User: The target is the chemotaxis protein CheX from Cereibacter changlensis, possibly a single domain of it: MTGANILSLPLRLDHEGTRIVQEALRGLRGKALRVDAGKTTFLGALGLQVLLAAAEQWRSEGQGFAVTPCSPAFADDLLRLGAELSDLNEDQP

The starting binder is this nanobody: QVQLQESGGGLVQAGGSLRLSCAASRSISSFFLVNWYRQPPGMQRELVATIASGGGTNYADSVKGRFTISRDRARNTVYLQMNSLKPEDTGVYYCNAEEVSPFRPLPEQYWGQGTQVTVSS

In silico complex, binder last:
Amino acid sequence: MTGANILSLPLRLDHEGTRIVQEALRGLRGKALRVDAGKTTFLGALGLQVLLAAAEQWRSEGQGFAVTPCSPAFADDLLRLGAELSDLNEDQP
Amino acid sequence: QVQLQESGGGLVQAGGSLRLSCAASRSISSFFLVNWYRQPPGMQRELVATIASGGGTNYADSVKGRFTISRDRARNTVYLQMNSLKPEDTGVYYCNAEEVSPFRPLPEQYWGQGTQVTVSS
Repeated sequence: MTGANILSLPLRLDHEGTRIVQEALRGLRGKALRVDAGKTTFLGALGLQVLLAAAEQWRSEGQGFAVTPCSPAFADDLLRLGAELSDLNEDQP
Repeated sequence: QVQLQESGGGLVQAGGSLRLSCAASRSISSFFLVNWYRQPPGMQRELVATIASGGGTNYADSVKGRFTISRDRARNTVYLQMNSLKPEDTGVYYCNAEEVSPFRPLPEQYWGQGTQVTVSS
């Protein structure tokens, strides 16, 4: 047992990947969450919106939310979509 | 380098109370989580309570309603208030901090040396 839940993102956060993630997130509320994007090769706009909403939801509950590790492709897609990792990881120093 | 130092352990009769302290050498607001674990004699270490950077708390079912995790940011200290102690709460209590970074594959973990709690019947 650890102090945080772990969610491993699918290889692609396209429409199907995003649907899977959104459903999984419902079951993981109430505890700090570490989101593992280390294997993700594509991040779509809807996927980013779901992750941003989750970050805000976890923060509003006083729980930790962090996306780590991140693949290079995930980081590149964040930039392409006009975002930064700090938009997801406000708890980072 | 992060140093965590536990204090407040000791011998107490069943039904009694103790407050454990975990003093950190760095701002406790910088950690993703601060946890209390315990290791009963001859058993594996188990999670007792968690406080997240935003202040949210979680407890093991065995201690819910009896233990309270809290923090004092000004003193860089996390506390575990233990009430209604039972002999089953006996063990070494460890403070643990987790730090996350998007540039590292796994969270960094820091551990204190532990403080003994013994609850006699």

Where does it sit?

Expert: It lies against the target's strands around Arg34 and Ala66, the loops around Gly30 and Gly62, and the N-terminus. All three CDRs and some framework take part. Numbering runs sequentially along each chain, without an antibody scheme. The complexes are models, and every binding outcome is a prediction drawn from them rather than a measurement. Each trial is compared with the parent sequence, the best design so far.

User: What does Phe32Val do in the binder's CDR1?

Expert: Predicted affinity is much lower. Phe32 rests on the target's Ala32, Gly64, Phe65 and Ala66, whereas the valine variant cannot be placed with confidence. Valine is probably too short to cover this shallow patch.

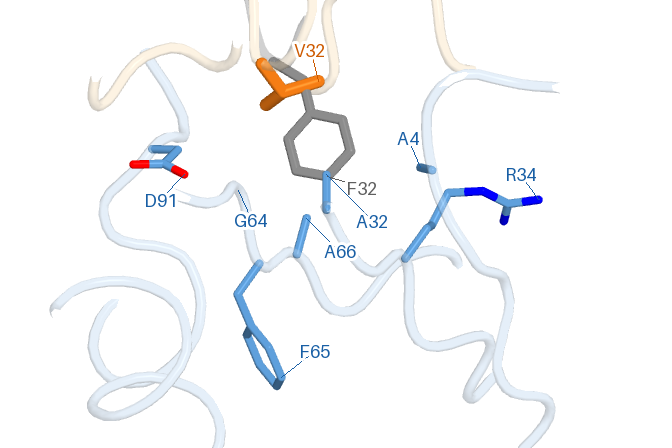
Phe32Val, laid onto the earlier pose, near the target's Ala32, Gly64, Phe65 and Ala66, with the old side chain gray, the new one orange and target residues blue. Throughout, dashed lines are the polar contacts of just the one model drawn; the discussion ignores those that don't recur across predictions.

User: And Glu99Ile, in CDR3?

Expert: It is predicted to be neutral. Neither residue keeps a steady contact with the target, so trading a charge for a hydrophobic group appears to matter little. The parent sequence stays.

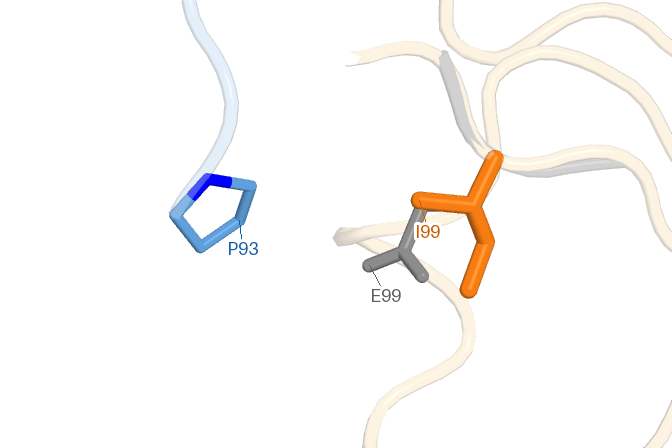
Glu99Ile, with the target's Pro93.

User: How does Phe32Trp fare?

Expert: It comes out ahead in the prediction and becomes the parent sequence. Tryptophan keeps the target's Gly64 and Ala66, and exchanges Ala32 and Phe65 for Ala4, Leu33 and Arg34. Its broader ring plausibly spans the two strands better. Nearby, the binder's Leu33 picks up the target's Ala32. The backbone hydrogen bond to the target's Thr68 passes from the binder's Ser101 to Pro105, while binder Val100 leaves Thr68 and binder Gly55 loses its bond to target Gly62.

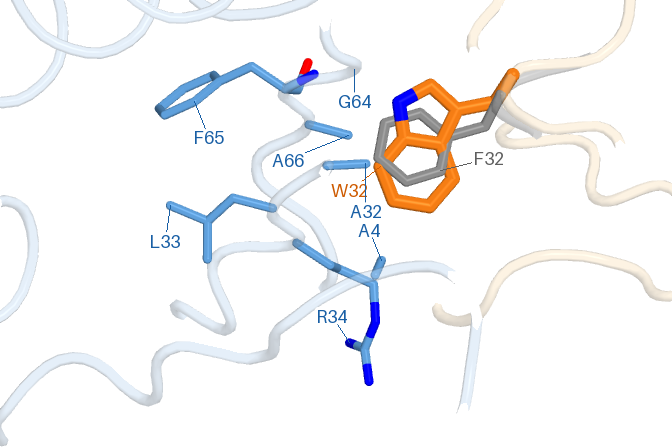
Phe32Trp, with the target's Ala4, Leu33, Arg34, Gly64 and Ala66.

User: What about Ser101Asn in CDR3?

Expert: Predicted affinity is essentially unchanged. In this parent sequence Ser101 has no lasting contact with the target, and asparagine makes none either. The substitution is not kept.

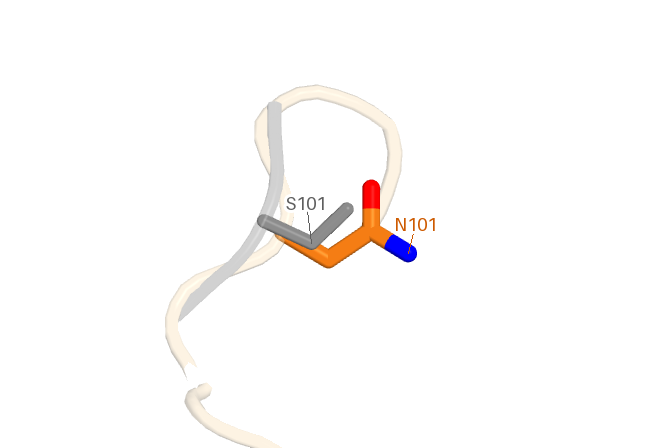
Ser101Asn, with no target residue close enough to be drawn.

User: What happens with Leu33Ile in CDR1?

Expert: It is predicted to diminish binding sharply. The binder's leucine lies against the target's Gly3, Ala4 and Ala32, but isoleucine holds only Gly3. The binder's Ser53 also loses its hydrogen bond to target Glu90. Binder Trp32 gains target Ala32 and binder Gly55 regains its bond to target Gly62, without making up the difference. Since the two side chains are isomers, shape is the likely cause.

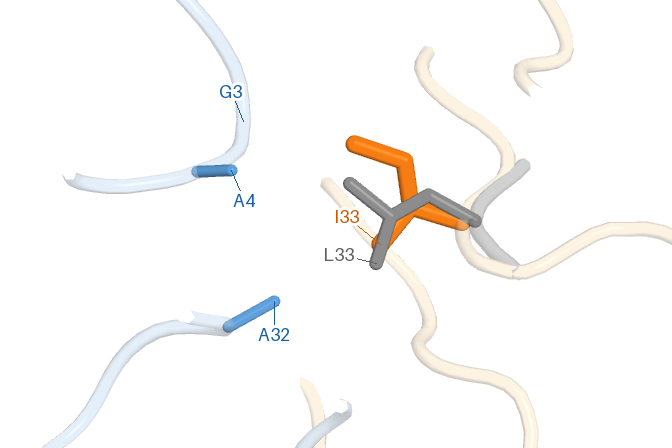
Leu33Ile, with the target's Gly3, Ala4 and Ala32.

User: And Ala52Gly, in CDR2?

Expert: That falls far behind in the prediction. Ala52 sits against the target's Gln63, while glycine only grazes Gly62, and the binder's Leu47 loses the target's Met1. Removing the methyl group may both take away packing and loosen the loop.

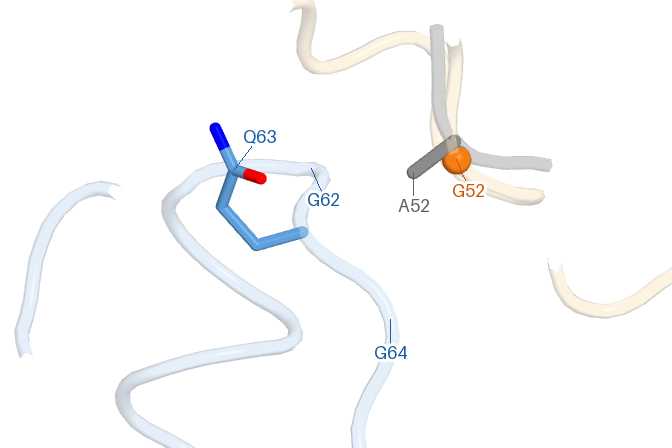
Ala52Gly, with the target's Gly62, Gln63 and Gly64.

User: What does Gly54Glu do in the same loop?

Expert: It is predicted to be strongly deleterious. Glycine just brushes the target's Gly62. Glutamate packs against it, but also brings a negative charge close to the target's Glu90. Repulsion is a reasonable explanation, though the loop may also need glycine's backbone freedom.

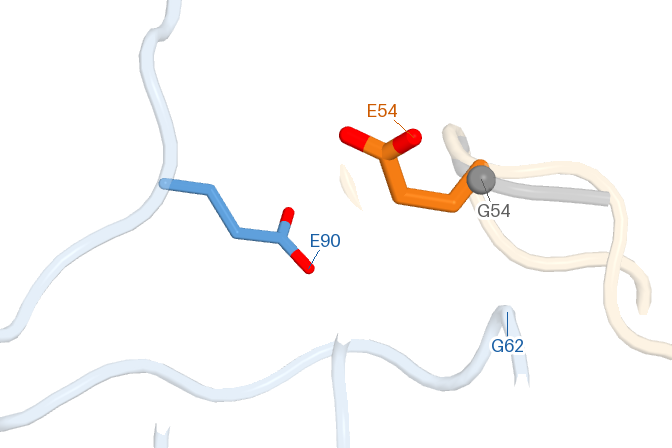
Gly54Glu, with the target's Gly62 and Glu90.

User: How about Trp32Gly?

Expert: Predicted affinity drops steeply. The ring that covers the target's Ala4, Leu33, Arg34, Gly64 and Ala66 is gone, and the model finds no reliable docking arrangement. Together with the valine result, this suggests that a large side chain here anchors the binder.

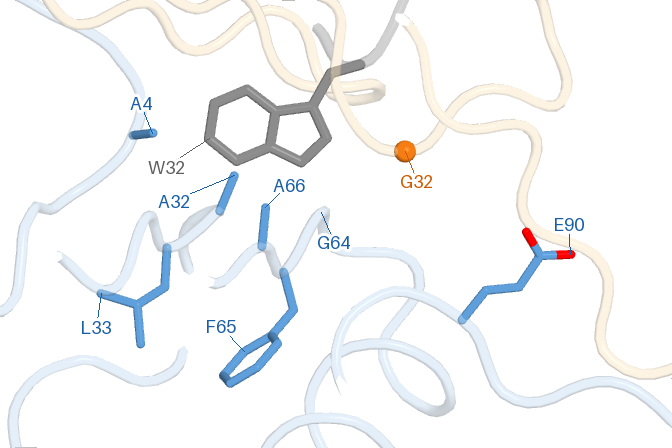
Trp32Gly, with the target's Ala4, Leu33, Gly64 and Ala66.

User: And Leu33Met in the binder?

Expert: The variant comes out well behind in the prediction. Leucine's fit against the target's Gly3, Ala4 and Ala32 gives way to an uncertain complex, so methionine's contacts cannot be read. With both isoleucine and methionine faring poorly, hydrophobicity alone seems insufficient here.

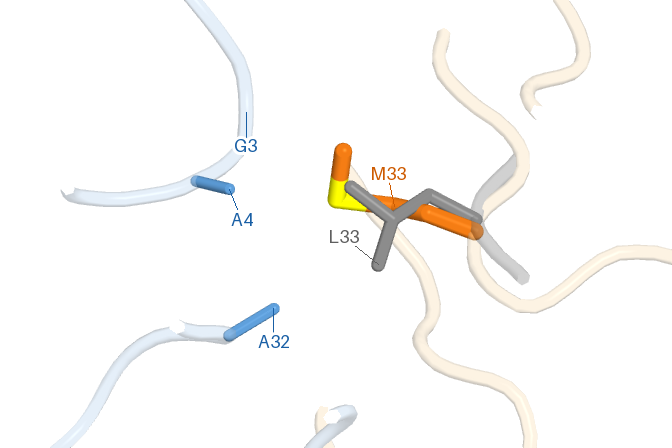
Leu33Met, with the target's Gly3, Ala4 and Ala32.

User: What comes of Leu106Phe in CDR3?

Expert: The prediction puts it about level with the parent sequence, which stays. Leucine skims the target's Arg34 and Pro69, and phenylalanine skims Thr68, so the position looks peripheral. The binder's Leu33 loses target Ala4 and its Ser53 loses the bond to target Glu90, at no evident cost.

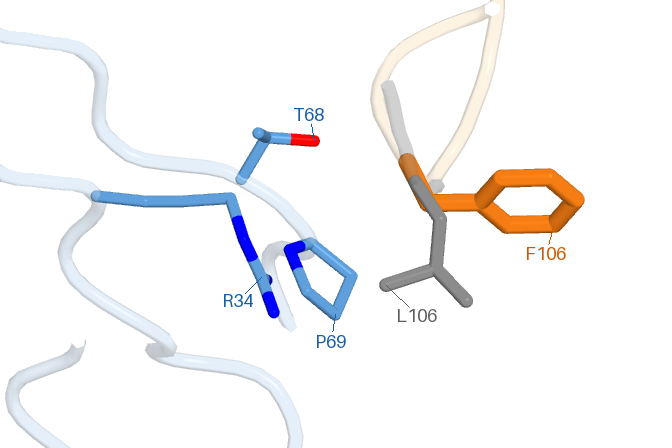
Leu106Phe, with the target's Arg34, Thr68 and Pro69.

User: And next door, Pro105Arg?

Expert: Predicted affinity is lower. Proline's backbone hydrogen bond to the target's Thr68 is replaced by one to Arg34, and arginine forms a salt bridge with the target's Asp36. The binder's Ser101 takes over the bond to Thr68. These contacts look favorable and do not explain the loss; proline's rigidity may help shape the loop.

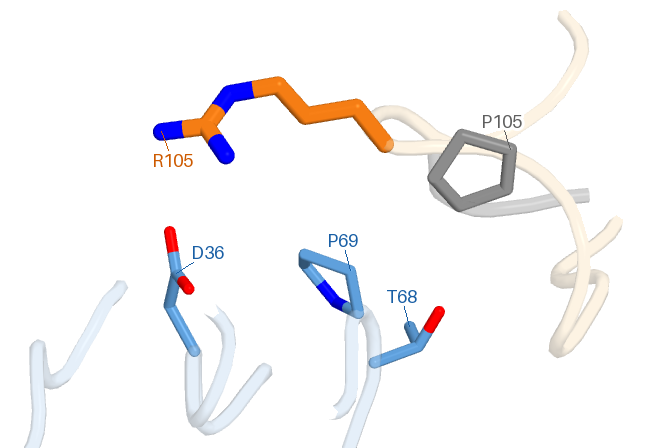
Pro105Arg, with the target's Asp36, Thr68 and Pro69.

User: What is the effect of Val100Ser in CDR3?

Expert: It is predicted to diminish binding greatly. Valine packs against the target's Ala66, whereas serine makes only glancing contact with Ala66 and Thr68. The binder's Pro102 gains target Leu85, but the hydrogen bonds from binder Ser53 to target Glu90 and binder Pro105 to target Thr68 disappear. A small polar group seems a poor partner for alanine's methyl.

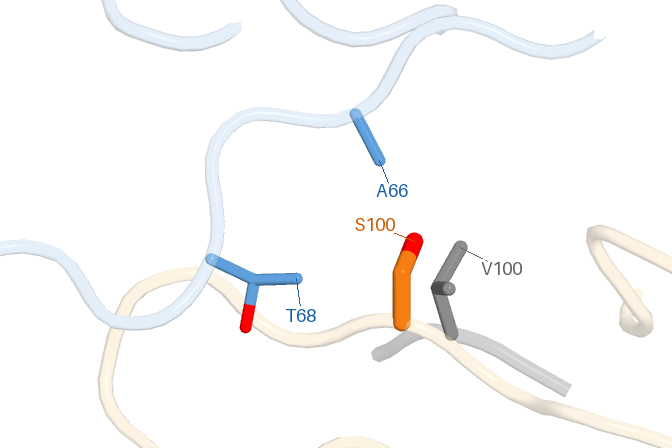
Val100Ser, with the target's Ala66 and Thr68.

User: How does Pro105Val do?

Expert: It is predicted to be deleterious. Valine leans on the target's Pro69 but lacks proline's backbone bond to Thr68. Two very different replacements both lose that bond at this position, which suggests that proline holds the backbone in a suitable conformation.

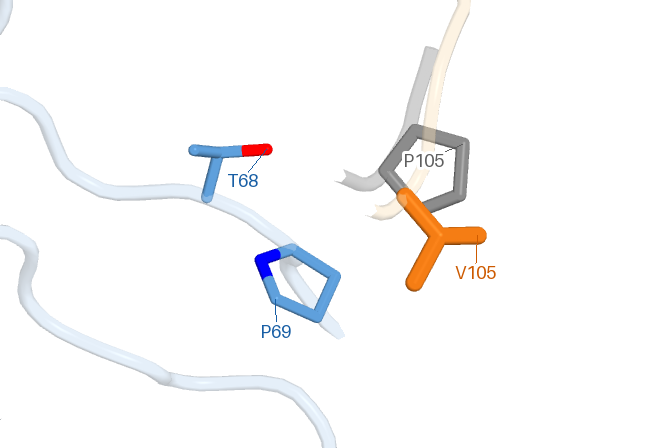
Pro105Val, with the target's Thr68 and Pro69.

User: What about Glu99Asp?

Expert: It is predicted to boost binding, and the parent sequence now carries it along with Trp32. Glutamate has no steady contact, and aspartate, one carbon shorter with the same charge, only grazes the target's Gln92. So light a touch hardly explains the gain. An effect on the loop's shape is possible.

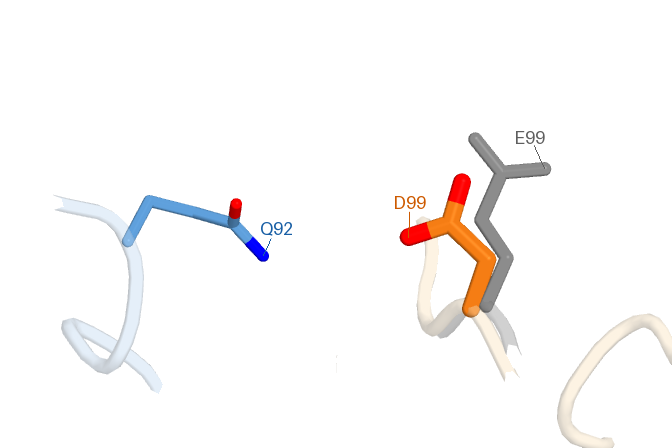
Glu99Asp, with the target's Gln92.

User: And Trp32Phe, on this parent sequence?

Expert: Predicted affinity is far lower. Tryptophan here covers the target's Ala4, Leu33, Arg34, Gly64, Phe65 and Ala66, and phenylalanine keeps only the last three. The binder's Thr50 gains target Gly3, and its Val100 and Ser101 return to target Thr68. Meanwhile, backbone bonds from binder Thr57 to target Gln63 and binder Pro105 to Thr68 are lost. The smaller ring apparently cannot bridge both strands.

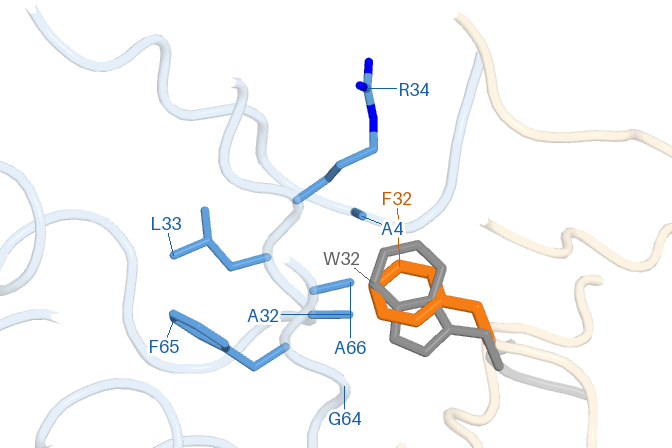
Trp32Phe, with the target's Ala4, Leu33, Arg34, Gly64, Phe65 and Ala66.

User: What does Gly56Phe do in CDR2?

Expert: It is predicted to be highly deleterious. Gly56 makes a backbone-to-backbone hydrogen bond with the target's Gly62, and with phenylalanine no trustworthy complex emerges. Such a close approach probably leaves no room for a ring, or needs a conformation that glycine adopts more easily.

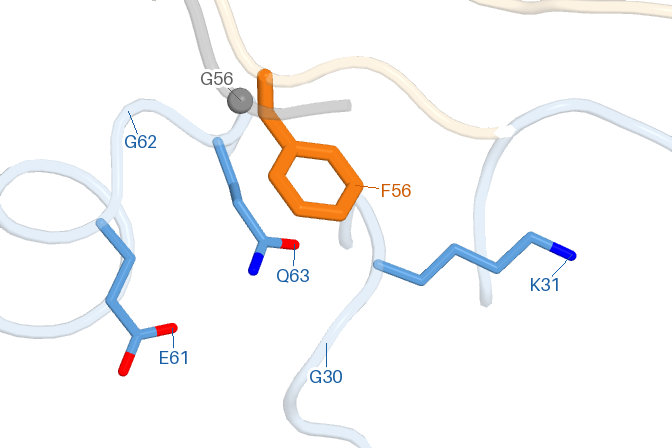
Gly56Phe, with the target's Gly30, Lys31, Glu61, Gly62 and Gln63.

User: And Val100Leu?

Expert: It comes out ahead in the prediction and is carried forward. In this parent sequence valine only brushes the target's Ala66 and Gln92, while the longer leucine settles onto Ala66. Given the serine result, hydrophobic reach seems to matter. The framework contacts shift too: the binder's Tyr37 and Arg45 pack against the target's Met1 in place of Leu47, and Tyr37 hydrogen bonds to the backbone of target Thr2.

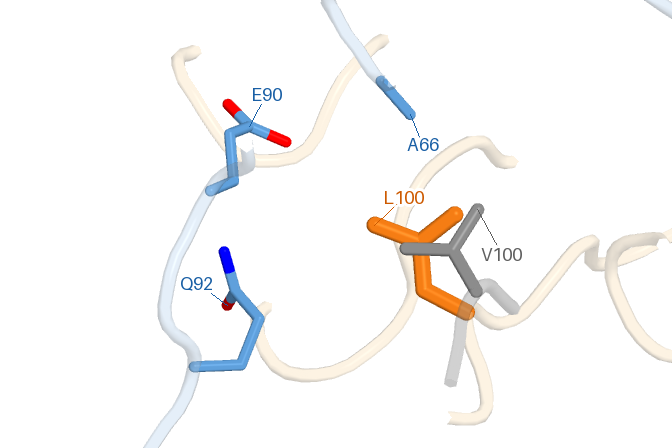
Val100Leu, with the target's Ala66, Glu90 and Gln92.

User: Where does that leave the design?

Expert: The best overall is Phe32Trp+Glu99Asp+Val100Leu, which comes out far ahead of the start in the prediction and has a confidently modeled interface.

Its sequence is: QVQLQESGGGLVQAGGSLRLSCAASRSISSFWLVNWYRQPPGMQRELVATIASGGGTNYADSVKGRFTISRDRARNTVYLQMNSLKPEDTGVYYCNAEDLSPFRPLPEQYWGQGTQVTVSS

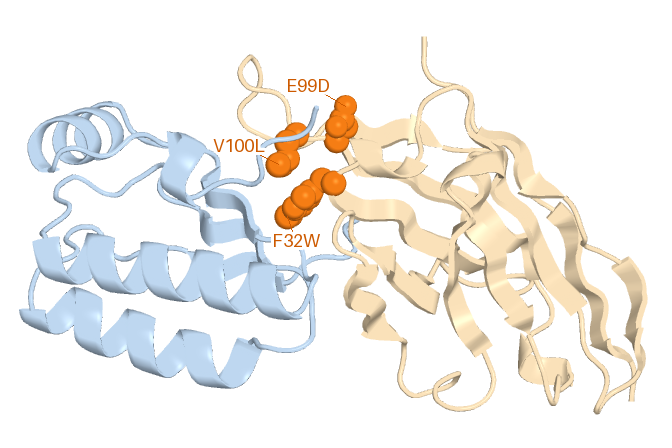
The whole final complex, with the target pale blue, the binder pale orange and the side chains that differ from the start as orange spheres.

User: What does this target want from a binder?

Expert: The predictions favor shape-matched packing on its strands. Binder position 32 does best with tryptophan, which spans the target's Arg34 and Ala66 strands and, in the final model, hydrogen bonds to Glu90. Position 33 favors leucine against the target's Gly3, Ala4 and Ala32, and position 100 favors a hydrophobic side chain long enough to reach Ala66.

Around that core, they favor a compact CDR2, with Ala52, Gly54 and Gly56 beside the target's Gly62 and Gln63. In CDR3 they favor Pro105 for its backbone bond to target Thr68, and Asp99 for reasons that remain unclear. Binder positions 101 and 106 tolerate the substitutions tried. The binder's Tyr37, Arg45, Glu98 and Gln109 hold the target's N-terminus in the final model, though no trial tests them.

The predictions disfavor a smaller side chain at binder position 32, isoleucine or methionine at 33, glycine at 52, an acid at 54 near the target's Glu90, bulk at 56, a small polar group at 100, and replacing the proline at 105, even for a salt bridge.